Researcher: The target is an archease domain-containing protein from Bacillaceae.

Target sequence: MPRARINEMKYHGYERLYLLELKESNSKVWAYGLEHDNYVESGFEIMEKTIEKECDFSIEWVNKIKVASFDDDEIIQGKLGSSHTVCNVTISKVIDLDLFEFFSERLGTVVVELENDVDFLEVESKVSFTGNLRVDFI

Starting minibinder: GIDEKIVERLKNVKDIDKVIEELKEEIRKEYERLLEGAKKKKFKASKTTLKRALYDTISKVAKALKDNYSKEQIRKLKKELREVVKELLSQ

This is the structural model for those sequences.
């Protein structure tokens, strides 16, 4: 499980958007969370000296899949302050027609959930998923 | 989310179509609950946020039921519940 500190949190409605500093890779990613029972007004916090948290990452509601180019970066977040993410990865596990896993040295084992079923992906497929990076803290 | 007692009872219902119809109503209730939560703060929840919350609810129910129904039955359940979400958000 990767560990991270929360450097920034934006909150809007039921969503939280985190800028995470990943401790082992010494890099940063944007990831969202959901608080189903706590609707809040929009706000923003810069957080200092937060404790490290164990993170469970997923890519959710993928509706765009294509063959990955070997030259592409594994994790691409082109929009500042957004969980929108392109993952160029190798499938490590097929759970179901809409559920897969890949391994990332930065993110650990990541679950990918598709919006629609597909039947052409198998272990070792090299694919590009476009979705939103989600974090759940343990 | 959907009441855990309802999900537990549904594990014992053999007819997947009956399970799906009950869950459709539970999804509609969850949609209204999310709308009411935002309304109490004098806001209207965005369609994107509602979709994410409802799809997450569907994933959790599907996971809770995965040992009681076939993979094909769970796929049907997910598909039909996601269609209800799309219909609710198109209004």
């Amino acid at each position: 499980m990767p560990r991270a500190r929360i450097n920034e949190m934006k909150y809007h409605g039921y969503e939280r958007l985190y800028l995470l500093e990943l401790k082992e890779s010494n890099s940063k990613v944007w990831a969202y969370g959901l608080e189903h029972d706590n609707y809040v007004e929009s706000g923003f916090e810069i957080m200092e000296k937060t404790i490290e948290k164990e993170c469970d990452f997923s890519i959710e509601w993928v509706n765009k899949i294509k063959v990955a180019s070997f030259d592409d970066d594994e994790i691409i977040q082109g929009k500042l302050g957004s969980s929108h993410t392109v993952c160029n990865v190798t499938i490590s596990k097929v759970i179901d027609l809409d559920l897969f896993e890949f391994f990332s040295e930065r993110l650990g084992t990541v679950v990918v959930e598709l919006e629609n079923d597909v039947d052409f992906l198998e272990v070792e497929s090299k694919v590009s998923f476009t979705g939103n990076l989600r974090v759940d803290f343990i | 989310g959907i009441d855990e007692k309802i999900v537990e009872r549904l594990k014992n219902v053999k007819d997947i179509d009956k399970v799906i119809e009950e869950l459709k109503e539970e999804i509609r209730k969850e949609y209204e609950r999310l709308l009411e939560g935002a309304k109490k703060k004098k806001f209207k929840a965005s369609k994107t946020t509602l979709k994410r919350a409802l799809y997450d609810t569907i994933s959790k129910v599907a996971k809770a039921l995965k040992d009681n129904y076939s993979k094909e039955q769970i796929r049907k359940l997910k598909k039909e519940l996601r269609e209800v979400v799309k219909e609710l958000l198109s209004q």

All structures and binding effects here are computed predictions, not measurements.

The first trial changes the binder with K41→D, Y55→N and S59→V. K41 rests on target Y39, Y55 lies against target W61 and E115, and S59 hydrogen-bonds to target E113. What happens?

Modeller: This design is predicted to bind worse, so the starting sequence remains the baseline. N55 keeps only W61, and valine cannot form the bond to E113. Either loss could contribute.

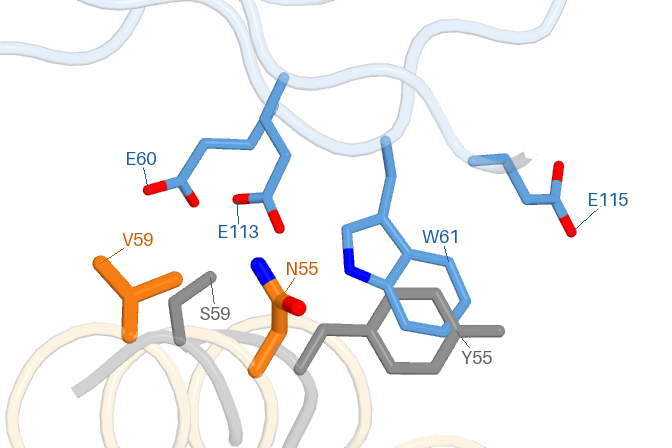
Y55→N and S59→V near target W61, E113 and E115, with old side chains gray, new ones orange and target residues blue. The close-ups each come from a single predicted structure, whose polar contacts are dashed; the description keeps to bonds found in a majority of the models.

Researcher: What about E30→R, K41→G and A45→K? E30 grazes target H36, K41 meets target Y39, and A45 brushes target Y14 and Y39.

Modeller: The set is expected to reduce affinity. R30 pairs with target D37 while binder R33 loses that partner, suggesting that the arginines compete. Neither G41 nor K45 holds a contact.

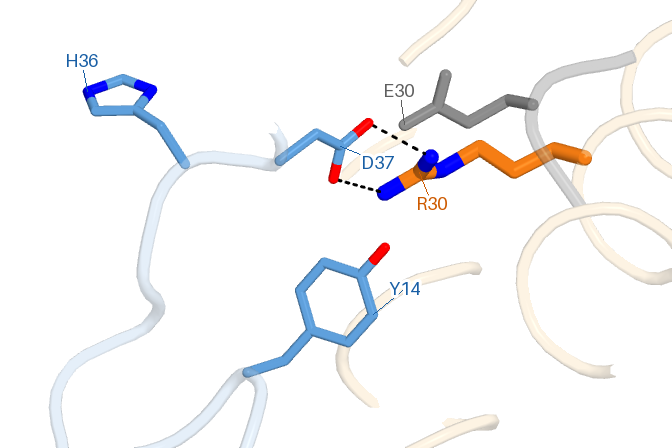
E30→R beside target Y14, H36 and D37.

Researcher: And R75→K alone? This helix 4 arginine forms a salt bridge with target D96 and lies against L97.

Modeller: It is predicted to bind far worse. Lysine pairs with target D117 instead. The charge is unchanged, so arginine's reach and flat guanidinium group probably matter here.

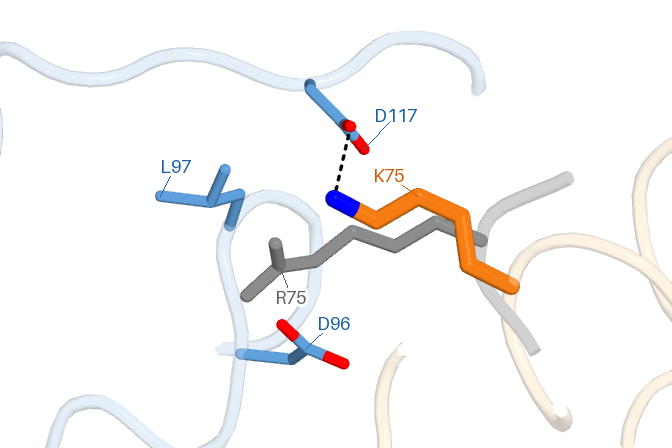
R75→K with target D96, L97 and D117.

Researcher: How does R82→M fare? R82 forms salt bridges with target D98 and E113 and hydrogen-bonds to the backbone of E115.

Modeller: The change is predicted to be harmful. Methionine only skims E115, and its uncharged side chain seems a poor match for this acidic patch.

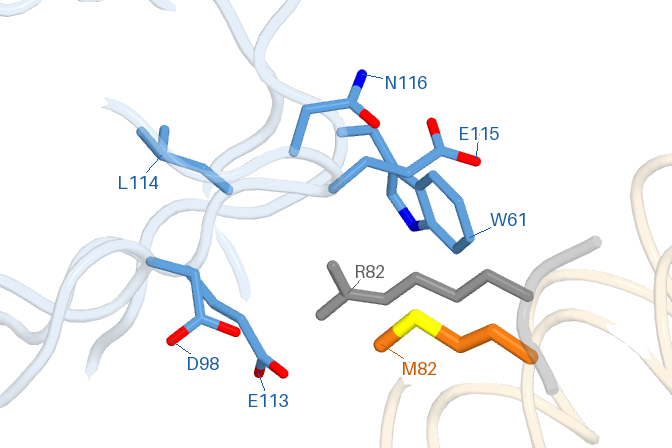
R82→M near target D98, E113 and E115.

Researcher: Suppose K41→I, Y55→K and R82→H come together, altering the contacts with target Y39, W61 and the acidic patch?

Modeller: They are expected to reduce affinity sharply. I41 keeps Y39, and K55 pairs with target E115 as binder K51 loses it. H82 makes no lasting contact, so the missing arginine is again a suspect.

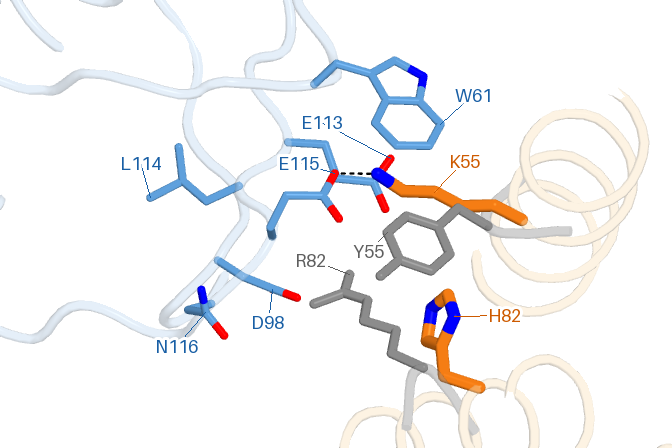
R82→H and Y55→K near target W61, D98, E113 and E115.

Researcher: Next come L34→V, T49→F and A53→Y. Binder L34 sits against target Y14 and bonds to it through the backbone, T49 touches target Y14 and E15, and A53 grazes target L34 and H36.

Modeller: The combination is predicted to bind worse. F49 keeps its neighbors and Y53 hydrogen-bonds to H36, but V34 nearly leaves Y14, and binder A38 loses target Y39. Weaker packing along helix 2 may outweigh the gain.

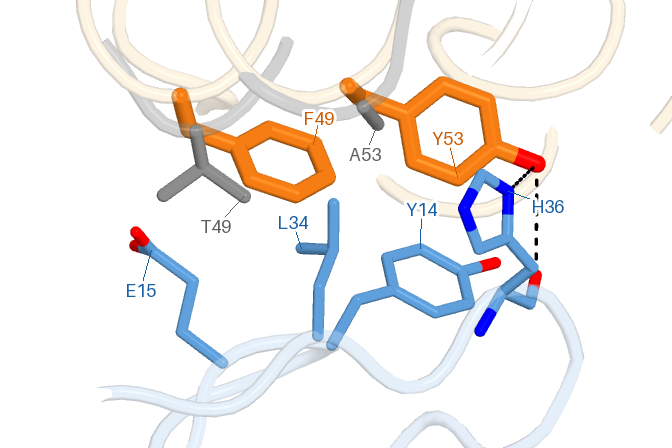
T49→F and A53→Y with target Y14, E15, L34 and H36.

Researcher: What of G37→A, K41→M and R52→K? G37 skims target Y14 and Y39, K41 rests on Y39, and R52 pairs with target E15 while touching Y32 and L34.

Modeller: Together they are predicted to be harmful. A37 settles against Y14, M41 keeps Y39 and K52 still pairs with E15. Binder R82 loses target D98, but the contacts offer no clear explanation.

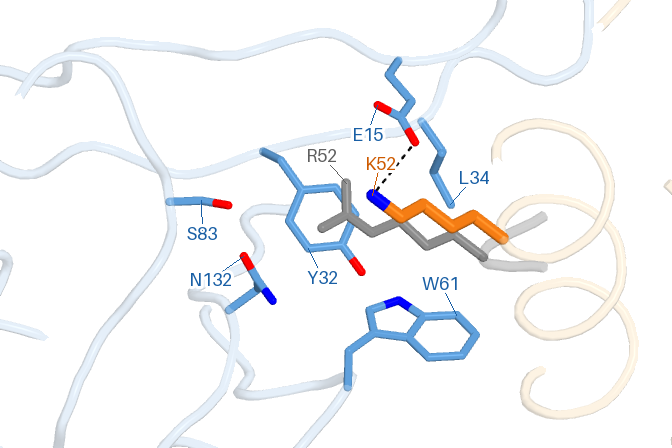
R52→K among target E15, Y32, L34 and W61.

Researcher: And R52→Y, Y55→K and K71→Y? R52 pairs with target E15, Y55 covers target W61, and K71 hydrogen-bonds to the backbone of target I95.

Modeller: These are expected to reduce affinity. Y71 bonds to target D117, but Y52 cannot form the salt bridge and K55 loses steady contact. Binder R75 also loses target D96, leaving several plausible causes.

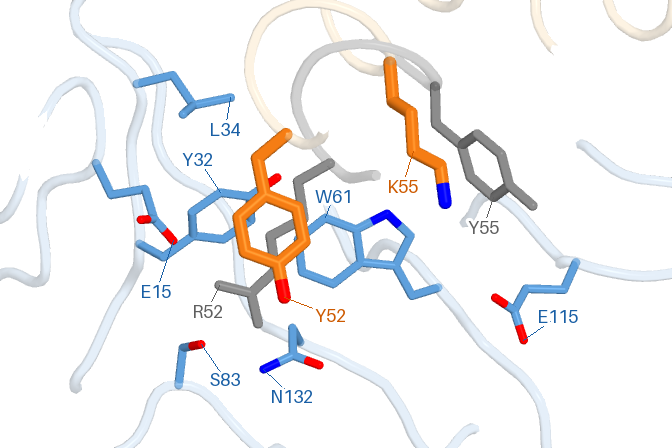
R52→Y and Y55→K near target E15, W61 and E115.

Researcher: What does A53→V do alone? This helix 3 alanine only just reaches target L34 and H36.

Modeller: It is expected to enhance affinity, and V53 joins the baseline. Valine sits against H36, probably filling space that alanine leaves empty without disturbing other contacts.

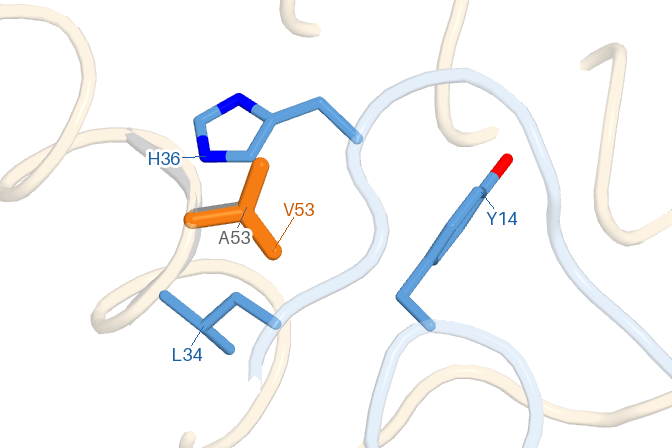
A53→V beside target Y14, L34 and H36.

Researcher: How about R82→Y, replacing the arginine that meets target D98, E113 and E115?

Modeller: That is predicted to bind worse. Tyrosine hydrogen-bonds to target W61 and E113, but neutral bonds apparently cannot replace a positive charge here.

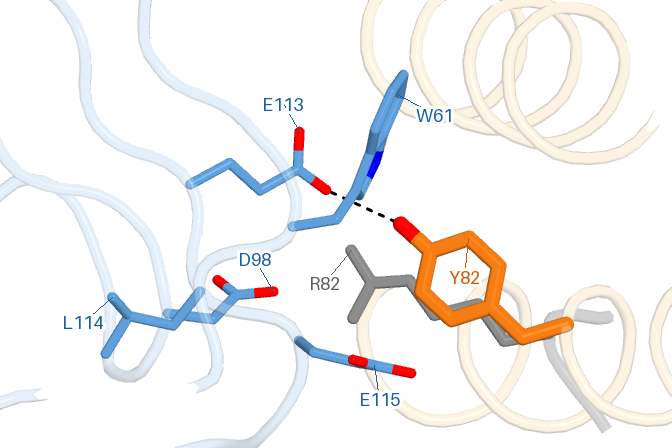
R82→Y with target W61, D98, E113 and E115.

Researcher: And V61→T, at a helix 3 position with no lasting target contact?

Modeller: The change is predicted to be harmless, with no real gain, and the baseline keeps valine. Threonine is similar in size and also stays clear of the target.

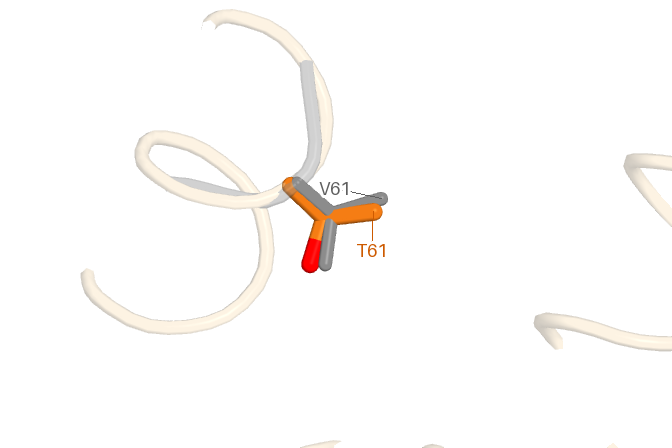
V61→T, with no target residue close enough to draw.

Researcher: Now take R33→H, D56→G and S59→G. R33 holds target D37 and the H36 backbone. D56 touches target L34, bonds to H36 and pairs with R134, though it lies near the like-charged E60. S59 bonds to target E113.

Modeller: This design is predicted to bind much worse. All those polar bonds disappear, and the glycines may also loosen helix 3.

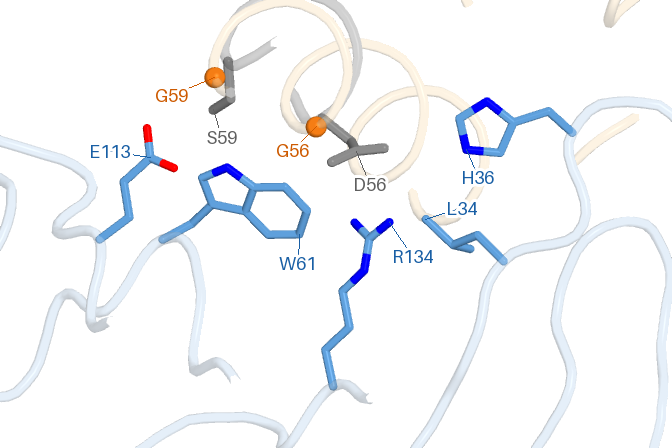
D56→G and S59→G near target H36, E113 and R134.

Researcher: What follows from L34→N, T49→N and Y55→F? Binder L34 and T49 flank target Y14, while Y55 meets target W61 and E115.

Modeller: A large drop in affinity is expected. The asparagines add hydrogen bonds around Y14 and F55 keeps W61, but binder R33, K41 and R52 all lose contacts. Burying polar groups may cost more than their bonds repay.

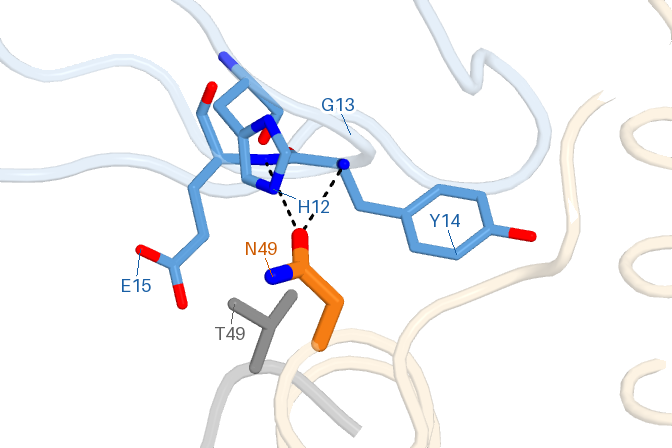
T49→N beside target H12, Y14 and E15.

Researcher: What about R75→K with V53 present? The arginine still holds target D96 and L97.

Modeller: Once more it is predicted to be very harmful. Lysine again turns to target D117, which appears to be a poor substitute for those partners.

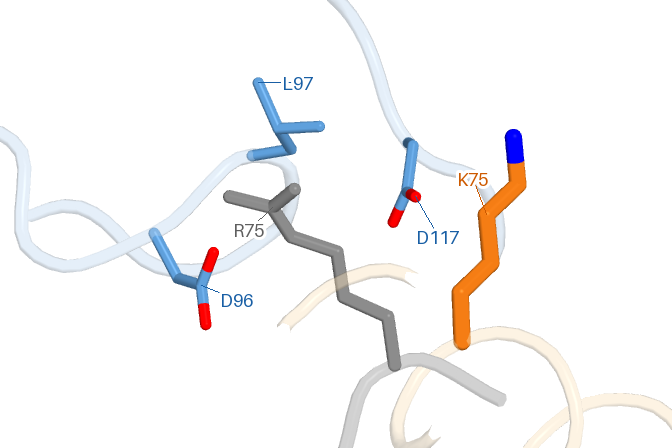
R75→K with target D96, L97 and D117.

Researcher: Consider K51→M, D56→S and K66→R. K51 pairs with target E115, D56 sits among target H36, R134 and E60, and K66 has no stable partner.

Modeller: The design is predicted to bind better, and all three changes enter the baseline. M51 lies against target W61. S56 hydrogen-bonds to R134 with no negative charge near E60, and R66 reaches target I95 and pairs with D96. Added packing, reduced repulsion and the new salt bridge could each help, but none is tested alone.

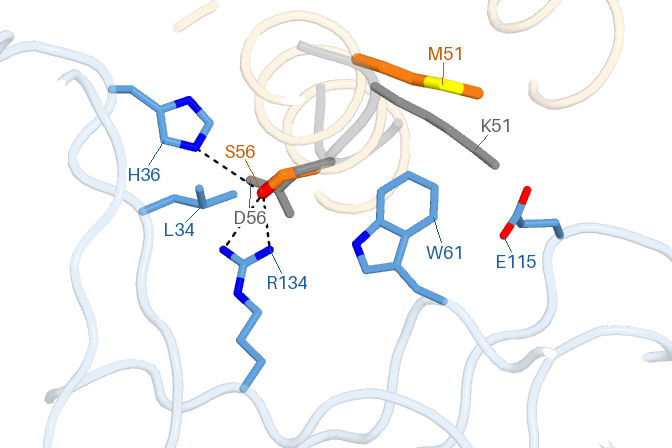
D56→S and K51→M near target H36, W61, E115 and R134.

Researcher: And K41→L, A45→S and R52→Y? K41 rests on target Y39, A45 grazes it, and R52 pairs with target E15 and now touches W61.

Modeller: They are predicted to be harmful. L41 keeps Y39, S45 brushes target Y14, and Y52 fits against E15, L34 and W61 of the target. The lost salt bridge may contribute, though the earlier set with K52 keeps it and is also predicted to bind worse.

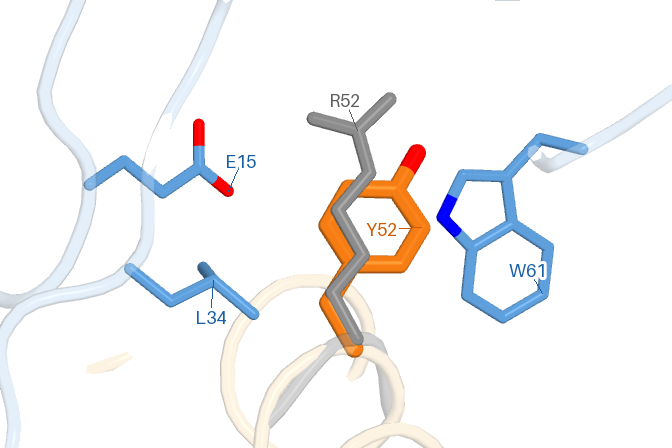
R52→Y with target E15, L34 and W61.

Researcher: What happens with K71→G? The lysine bonds to the backbone of target I95 and touches D96.

Modeller: Predicted affinity is about the same, and the baseline keeps K71. Glycine hardly reaches D96, while binder R75 and K79 gain salt bridges to target D117, which may compensate.

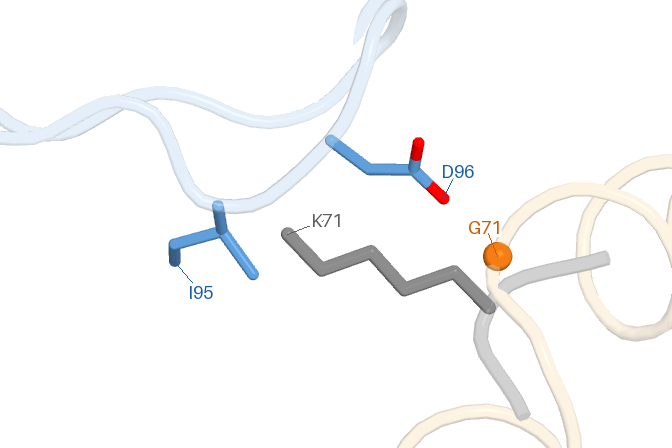
K71→G beside target I95 and D96.

Researcher: And K41→R alone, where lysine lies against target Y39?

Modeller: It is expected to reduce affinity. Arginine keeps Y39, while the distant binder R82 loses its bond to the backbone of target E115. The local contacts do not explain this result.

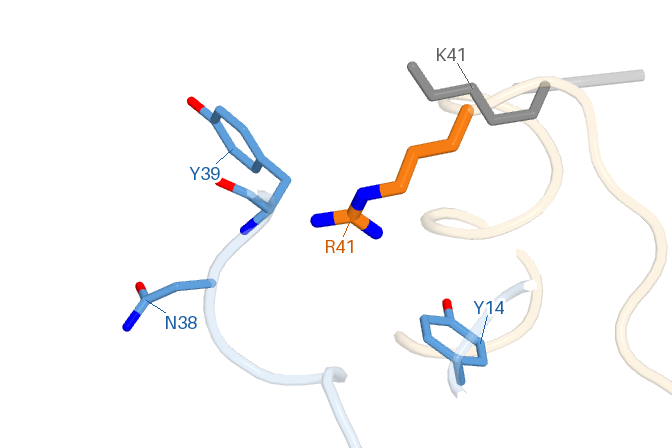
K41→R near target Y14, N38 and Y39.

Researcher: What about E21→A, M51→Q and V53→A? E21 has no steady target contact, M51 touches target W61, and V53 now meets target Y14 and H36.

Modeller: This is predicted to bind far worse. A21 stays out of contact, Q51 leaves W61, and A53 keeps only a backbone bond to H36. Lost nonpolar packing is the likely cause, consistent with the earlier A53→V result.

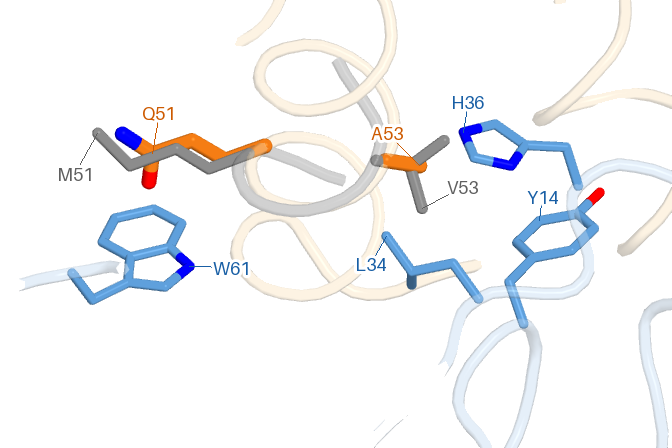
V53→A and M51→Q with target Y14, H36 and W61.

Researcher: Which design is best overall?

Modeller: The one carrying K51→M, A53→V, D56→S and K66→R. It is predicted to bind far better than the start, and its modelled interface is confident.

Final sequence: GIDEKIVERLKNVKDIDKVIEELKEEIRKEYERLLEGAKKKKFKASKTTLMRVLYSTISKVAKALRDNYSKEQIRKLKKELREVVKELLSQ

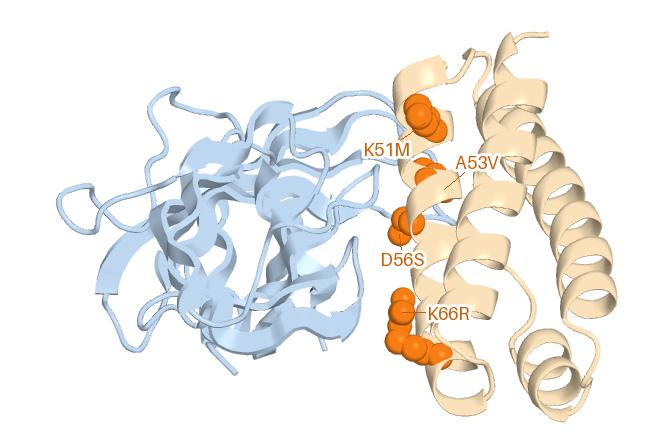
The final complex, with the target pale blue, the binder pale orange and side chains that differ from the start as orange spheres.

Researcher: What does this target want from a binder?

Modeller: The predictions favor positive side chains facing its acidic residues. The clearest cases are R75 at target D96 and L97, and R82 at target E113 and E115, alongside binder K78. Binder R33, R52 and R66 pair with target D37, E15 and D96, though their evidence comes from combined changes.

They also favor packing against the target's rings: valine at 53 on H36 and Y14, binder L34 and T49 on Y14, M51 and Y55 on W61, and K41 with F43 on Y39. Small hydroxyl side chains at 56 and 59 appear to suit target R134 and E113. Positions 61 and 71 tolerate the changes tried.

The predictions argue against lysine at 75, neutral residues at 82 and arginine at 41. Less certainly, they disfavor glycines at 56 and 59, and trading nonpolar packing for extra hydrogen bonds.